# A nanobody against a HigB toxin

A glutamate stands on one of the target's strands, a negative charge at the edge of a patch of leucine, valine and isoleucine. The target is a HigB family toxin from a type II toxin-antitoxin system of Pseudanabaena, and the binder is a nanobody. All structures and binding effects described here are computed predictions, and none has been measured.

Target sequence: MNIIFSRKLENFYANHPKSKNLLRSWSKRIQNISPKHFVELREFFQQADQVGELTVFNIGSNYRLIAQIDYESQKIIIREVLPHKEYERSKWKKQ

Starting nanobody: EVQLVESGGGVVQPGGSLRLSCVASRITSGLLFMAWYRQTPGNQRDWLATILASGSTFYADSVKGRFTVSRDNAKNTVYLQMNSLRPEDTALYYCRDVYHDYWGQGTLVTVSS

Predicted starting complex, target first:
């Protein structure tokens, strides 16, 4: 698929260097696949989630990537990349 | 752990308006990816609206032009303004923190004469 607004990835890992190799790996994988719909996309990204017209990707354990996919035109539009902070529920309950 | 509490549900006549609120607690990263859903008995939850960290908003076709999602970051609150309500809008309304994958308990909206 063709990645639209790929500069958002570069801007993100400029400020989050640990994400660079993870985002580049994601980009390479996206460019080498042609899924026709979300079910086929999940064959390559088993934890991908669909929220309306948005698709959410896990990027390693610490990041989320939010995109819009036009399957007919094979375009994937980067909307946001967000840091994912771990949340320890058991730690909160003990205090 | 994020905790979400919806409020503002109630009984309203067709053509009426309601504003739902979703207050998030124990959130340290802000309201990064918030969404509203609704559910009728025996059906899956239907996505209605999304608001992203950037402020970008997205709507299901069934509610576009009638519903508006908004956010107050100082209060850690997401709103759903519902106008021109119809009987088919009767449902249990949920907010979801999509980033952390948490759901609220829901607030009931009944649109009836």
């Amino acid at each position: 698929m063709n990645i639209i607004f790929s500069r958002k990835l570069e801007n993100f890992y400029a400020n989050h260097p640990k994400s660079k190799n993870l985002l580049r790996s994601w980009s390479k994988r996206i460019q080498n696949i042609s899924p026709k719909h979300f079910v086929e996309l999940r064959e390559f990204f088993q934890q991908a989630d669909q929220v309306g017209e948005l698709t959410v990707f896990n990027i390693g354990s610490n990041y989320r990537l939010i995109a819009q996919i036009d399957y007919e035109s094979q375009k994937i539009i980067i909307r946001e990349v967000l840091p994912h902070k771990e949340y320890e529920r058991s730690k909160w309950k003990k205090q | 752990e994020v905790q979400l509490v919806e409020s503002g549900g109630g009984v309203v006549q067709p053509g009426g308006s309601l504003r739902l609120s979703c207050v998030a607690s124990r959130i340290t990263s802000g309201l990064l990816f918030m969404a509203w859903y609704r559910q009728t008995p025996g059906n899956q939850r239907d996505w209605l609206a999304t608001i992203l960290a950037s402020g970008s908003t997205f709507y299901a076709d069934s509610v576009k032009g009638r519903f508006t999602v908004s956010r107050d970051n100082a209060k850690n609150t997401v709103y759903l303004q519902m106008n021109s309500l119809r009987p088919e809008d009767t449902a249990l309304y949920y907010c979801r923190d999509v980033y952390h994958d948490y759901w609220g308990q829901g607030t009931l909206v009944t649109v009836s004469s």

Residues are numbered sequentially along each chain, not by an antibody scheme. Every change is made in the binder, and each round is compared with the reference, the best design so far.

## The binder's loops around target L82

Q: What does A53->K do in CDR2?

A: The ranking stays about level, so the reference is unchanged. Binder A53 only grazes target E80 and L82. The longer lysine rests against L82, but binder L32 loses its contact there, so the two effects may cancel.

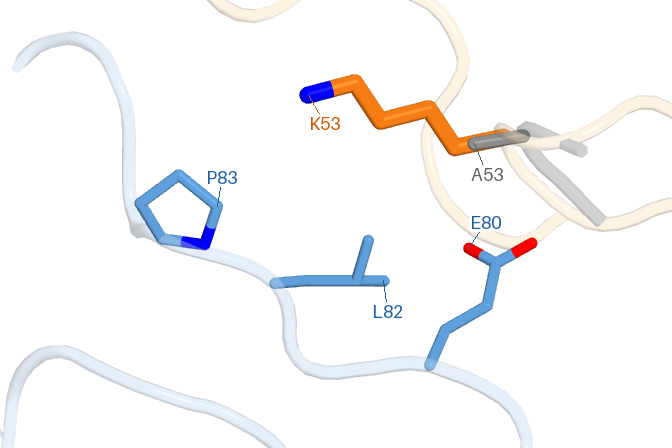
A53->K near target E80, L82 and P83, with the old side chain gray, the new one orange and target residues blue, as in every close-up. Here and below, any dashes link polar atoms that lie close in one sampled model; the description keeps to bonds found in a majority of the models.

Q: How does L32->E + S54->T, in CDR1 and CDR2, fare?

A: It ranks lower. Binder L32 lies against target L82, whereas glutamate, a poor match for a hydrocarbon surface, finds no steady partner. Threonine keeps a hydrogen bond to target E80 but lacks serine's backbone bond. The pose shifts, and binder F33 and L52 leave target L54.

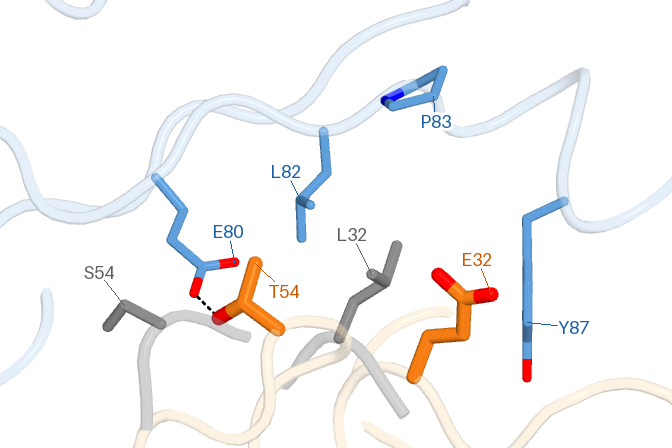
L32->E + S54->T near target E80 and L82.

Q: What about L52->V + R96->H + Y99->F, spanning CDR2 and CDR3?

A: This variant is far less likely to bind, by the model, and has no reliable pose. In the reference, binder L52 touches target L54 and E80, R96 forms a salt bridge with target D49, and Y99 lies along target R64 and L82 to H84. Shorter, mostly neutral histidine probably cannot sustain that salt bridge, but no change is isolated.

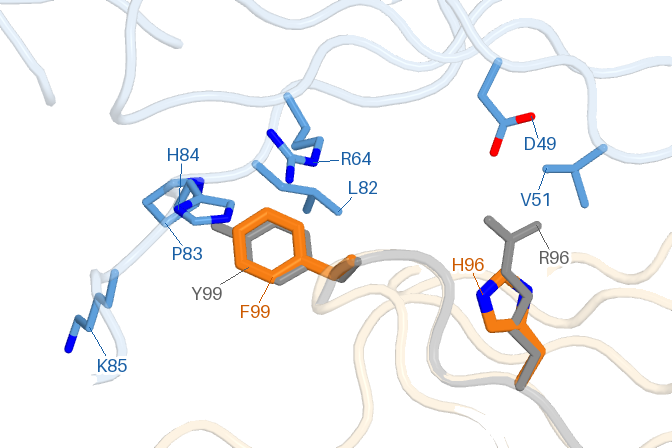
Y99->F + R96->H, laid onto the earlier pose, near target D49, R64 and H84.

Q: What happens with Y99->F + H100->D, both in CDR3?

A: Predicted affinity is higher, and the pair becomes the reference. In a shifted pose, phenylalanine gives up tyrosine's hydrogen bonds but reaches hydrophobic V56 and I66 on the target. Binder H100 has no steady contact, while aspartate hydrogen-bonds to target H84. Either could help, and Y99->F alone seems unlikely to explain the previous round.

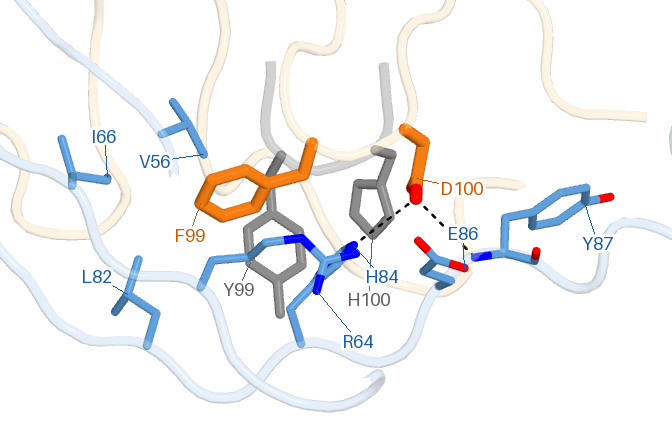
Y99->F + H100->D near target V56, I66 and H84.

## The hydrophobic patch and its rim

Q: Does F33->L in CDR1 make a difference?

A: The calculation favors it, and it is carried forward. Binder F33 touches target V51, V56 and I66, and leucine keeps V56 and I66. The smaller side chain may let the nanobody settle better: the pose shifts, and binder A53 and F99 gain backbone hydrogen bonds to target E80 and R64, respectively.

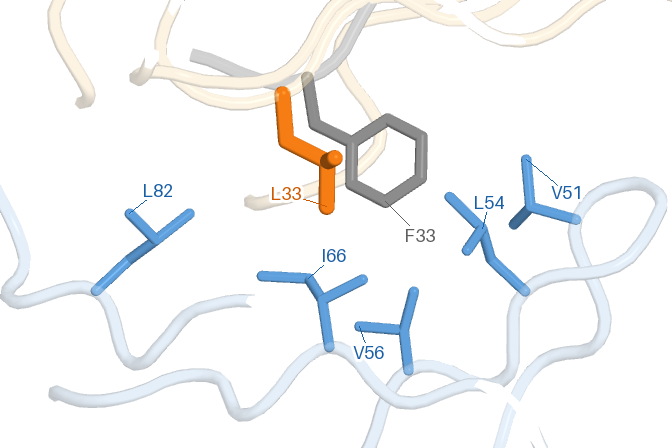
F33->L near target V51, V56 and I66.

Q: Where does S29->P + L33->Y + A35->V, all in CDR1, land?

A: It ranks much lower. Tyrosine touches the same target residues as leucine, proline gains a backbone hydrogen bond to target K85, and valine meets target V51. However, binder W47 leaves V51 and F99 loses its bond to target R64. Added bulk may be responsible, though the contacts hardly explain so large a drop.

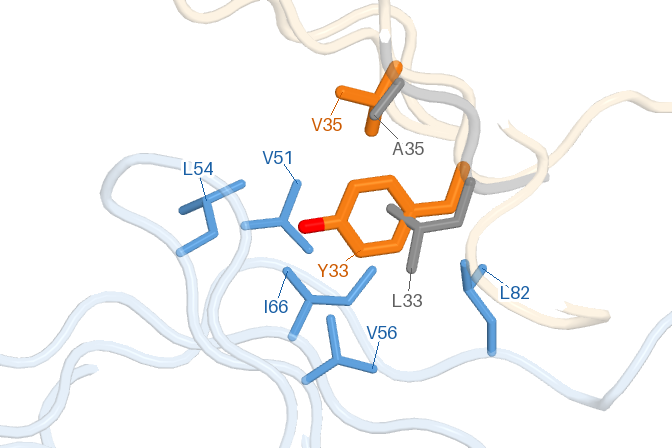
L33->Y + A35->V near target V51, V56 and I66.

Q: And S29->I + L52->R + V98->N, one change in each CDR?

A: The calculation strongly disfavors it and cannot place it with confidence. In the reference, binder S29 skims target H84 and K85, L52 touches target E80, and V98 rests on target V51. Arginine might suit E80, but it and asparagine bring polar groups to a largely hydrophobic face, which could be costly.

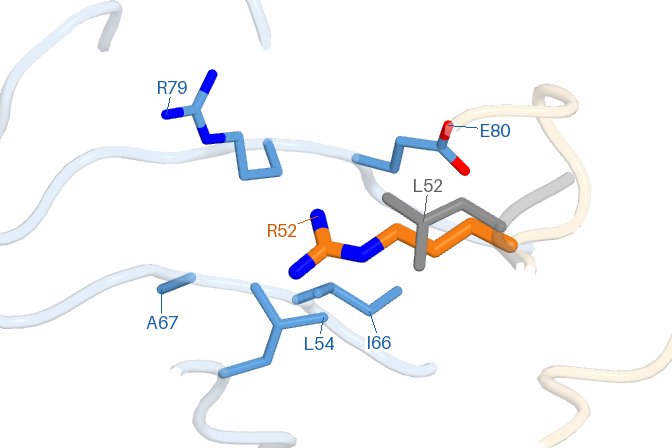
L52->R, laid onto the earlier pose, near target L54, R79 and E80.

Q: What follows from F99->W in CDR3?

A: It is expected to be a weaker binder. Tryptophan keeps most of phenylalanine's neighbors but loses target P83 and the backbone bond to target R64. Binder D100 also loses its bond to target H84, suggesting that the larger ring disturbs the loop.

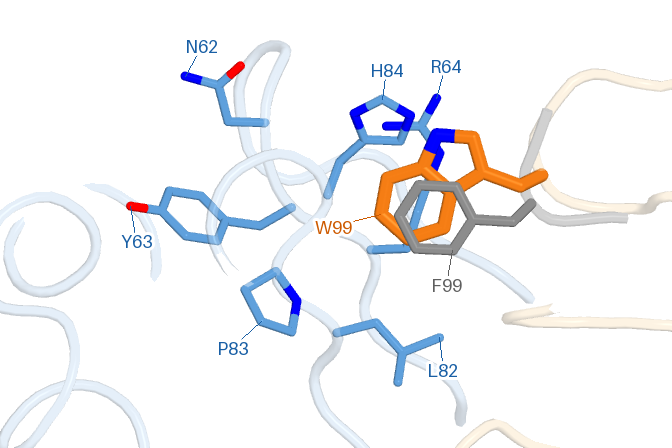
F99->W near target R64, P83 and H84.

Q: How does S29->Q + T50->V + F99->L, across the three CDRs, compare?

A: It ranks higher and becomes the reference. Where serine barely reaches, glutamine lies against target H84, K85 and Y87 and hydrogen-bonds to the K85 backbone. Valine replaces threonine's hydroxyl with a methyl and nestles against target V51 and L54. Leucine keeps only target R64 and H84, and the pose shifts, returning binder L32 to target L82. The credit cannot be divided among the changes.

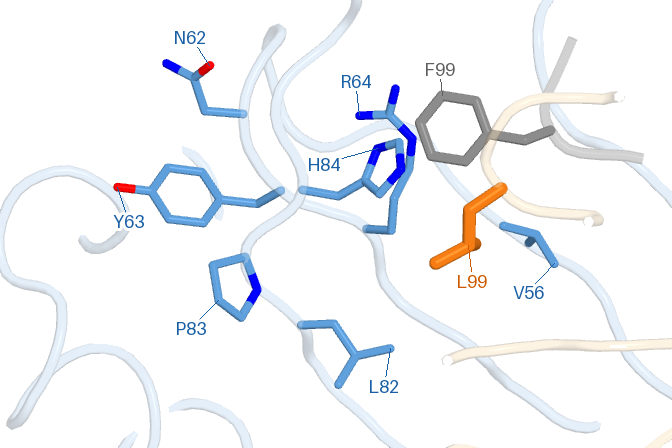
F99->L near target R64, L82 and H84.

Q: What is the effect of V50->F in CDR2?

A: Predicted affinity is far lower. Phenylalanine touches target V51 and L54 as valine does, but probably crowds them. Binder W47 leaves V51, A53 loses its bond to target E80, and binder D61 comes close to the like charge of target E53.

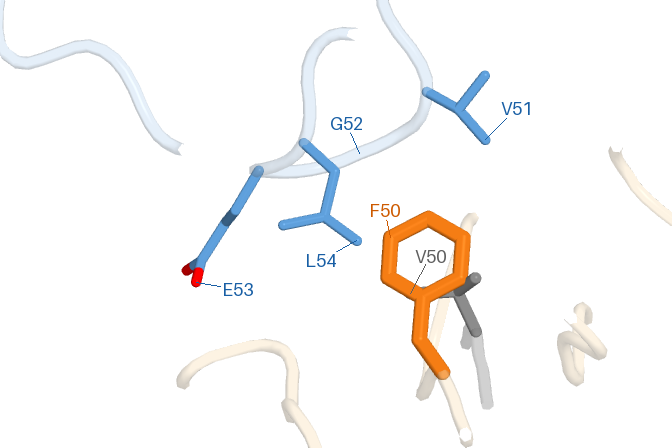
V50->F near target V51, E53 and L54.

Q: How does the model treat L33->G + V50->P, in CDR1 and CDR2?

A: It rates the variant much less likely to bind. Glycine has no side chain to replace leucine's contact with target I66. Proline still touches target V51 and L54 but may distort the binder's strand, and binder L32 and F58 both lose contacts.

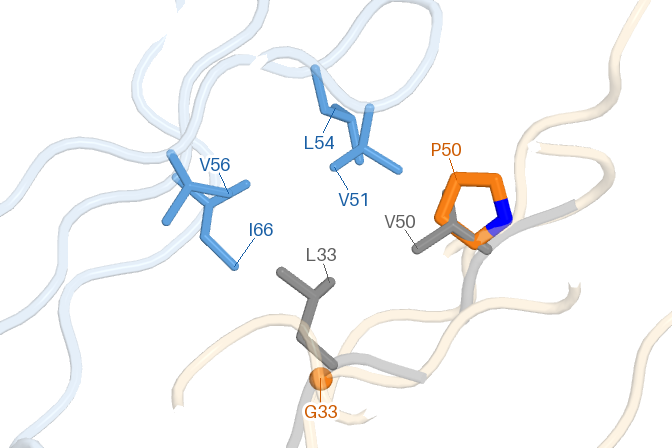
L33->G + V50->P near target V51, L54 and I66.

Q: What comes of L32->N + L99->S, in CDR1 and CDR3?

A: The pair is heavily disfavored. Asparagine still touches target L82, and serine swaps leucine's packing against target R64 and H84 for backbone hydrogen bonds. Binder Q29 loses its bond to target K85, and L33 leaves target I66. The new bonds apparently cannot make up for the lost nonpolar surface.

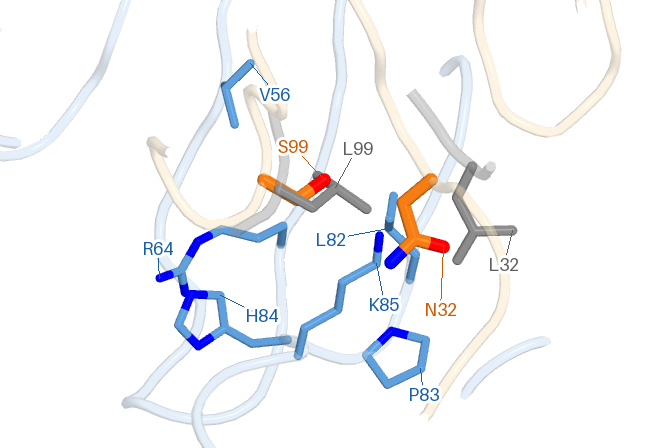
L32->N + L99->S near target R64, L82 and H84.

Q: What about L33->F + L52->F + Y102->P, again one per CDR?

A: It ranks far lower, with no dependable pose. In the reference, the leucines cover target I66, L54 and E80, while binder Y102 just brushes target R89. The rings could overfill the interface, or proline could bend CDR3; this round cannot say which.

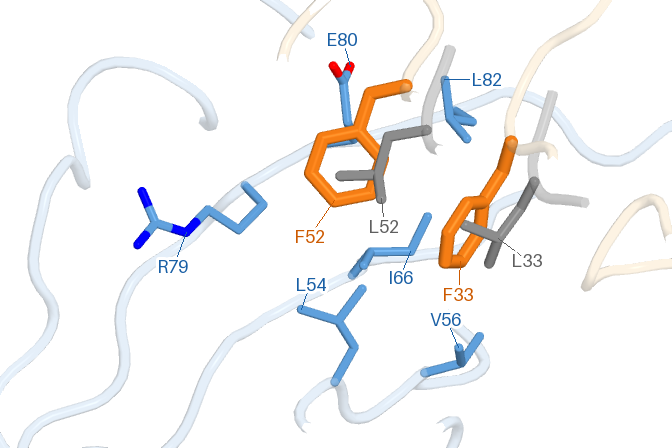
L33->F + L52->F near target L54, I66 and E80.

## Target E80, V51 and their neighbors

Q: How does L32->P + L52->P + F58->P, in CDR1 and CDR2, turn out?

A: A much weaker binder is expected. Binder P32 keeps target L82, but P52 loses target L54 and E80, and P58 loses target L54 and R79. Binder A53 also loses its backbone bond to E80, consistent with rigid prolines reshaping CDR2.

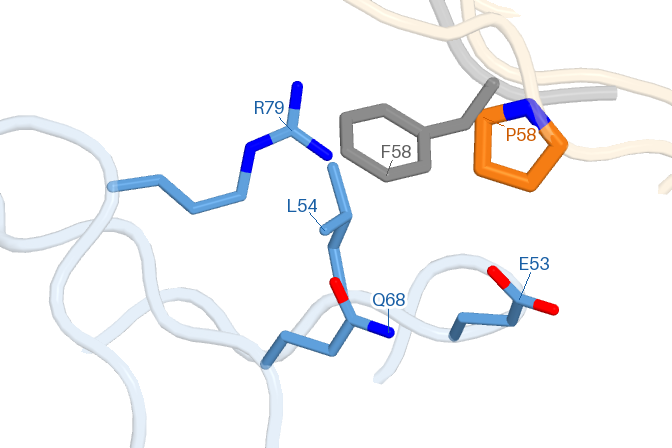
F58->P near target E53, L54 and R79.

Q: What does S54->D do in CDR2?

A: Predicted affinity is lower. Serine hydrogen-bonds to target E80 through both backbone and side chain. Aspartate keeps only the backbone bond and sets a negative charge beside the glutamate, so repulsion is a likely cause.

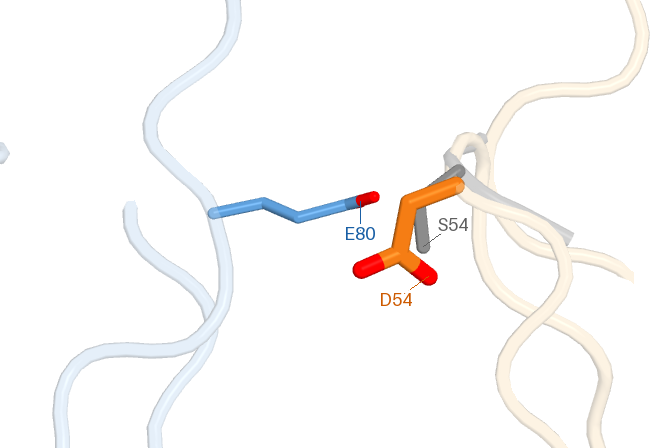
S54->D beside target E80.

Q: Does A35->S in CDR1 matter?

A: The ranking is essentially unchanged, and the reference keeps alanine. Both small side chains scarcely reach target V51, so the hydroxyl probably has little to gain or disturb.

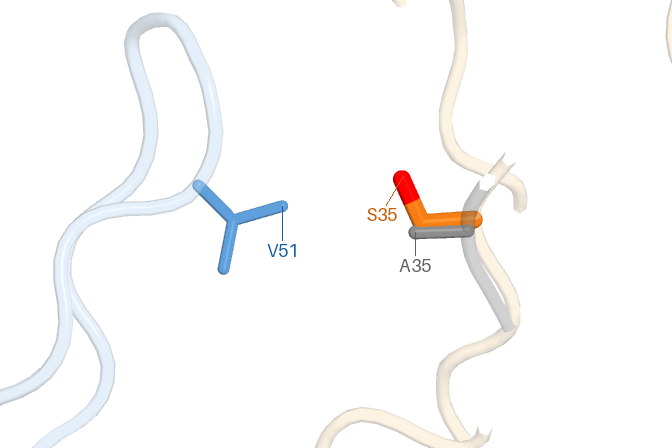
A35->S near target V51.

Q: What is the result of F58->G in CDR2?

A: It is less likely to bind, by the model. The ring spans target E53, L54 and R79, and glycine holds none of them. Binder L52 and S56 pick up contacts with R79, apparently too little to compensate.

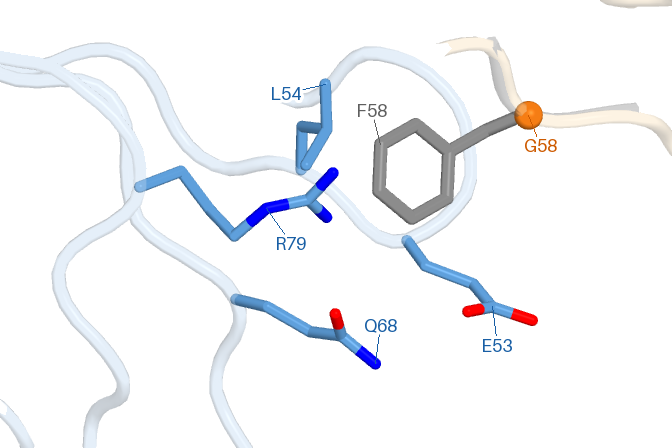
F58->G near target E53, L54 and R79.

## The whole interface

The best design carries S29->Q + F33->L + T50->V + Y99->L + H100->D. It ranks far higher than the start, and its interface is predicted with confidence.

Final nanobody: EVQLVESGGGVVQPGGSLRLSCVASRITQGLLLMAWYRQTPGNQRDWLAVILASGSTFYADSVKGRFTVSRDNAKNTVYLQMNSLRPEDTALYYCRDVLDDYWGQGTLVTVSS

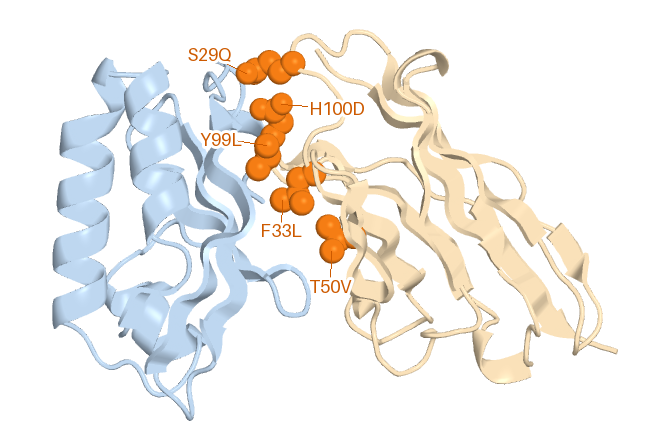
The final complex, with the target pale blue, the binder pale orange and side chains that differ from the start shown as orange spheres.

The predictions favor modestly sized hydrophobic side chains over the target's nonpolar patch: binder L32 on L82, L33 on I66, V50 and V98 on V51, and L52 on L54. Binder W47 and F58 add aromatic cover around target V51 to L54, and L99 lies against target R64 and H84.

Around the rim, the favored design has matched polar partners: binder S54 and the A53 backbone for target E80, R96 for D49, D100 for H84, and Q29 for the K85 backbone. Several of these were changed only in combination, so their individual worth is uncertain.

The calculations argue against aromatic bulk at binder positions 33 and 50, tryptophan at 99, a negative charge facing target E80, and removal of the ring at 58. More tentatively, they also disfavor prolines in CDR2 and polar replacements for the binder's hydrophobic contacts.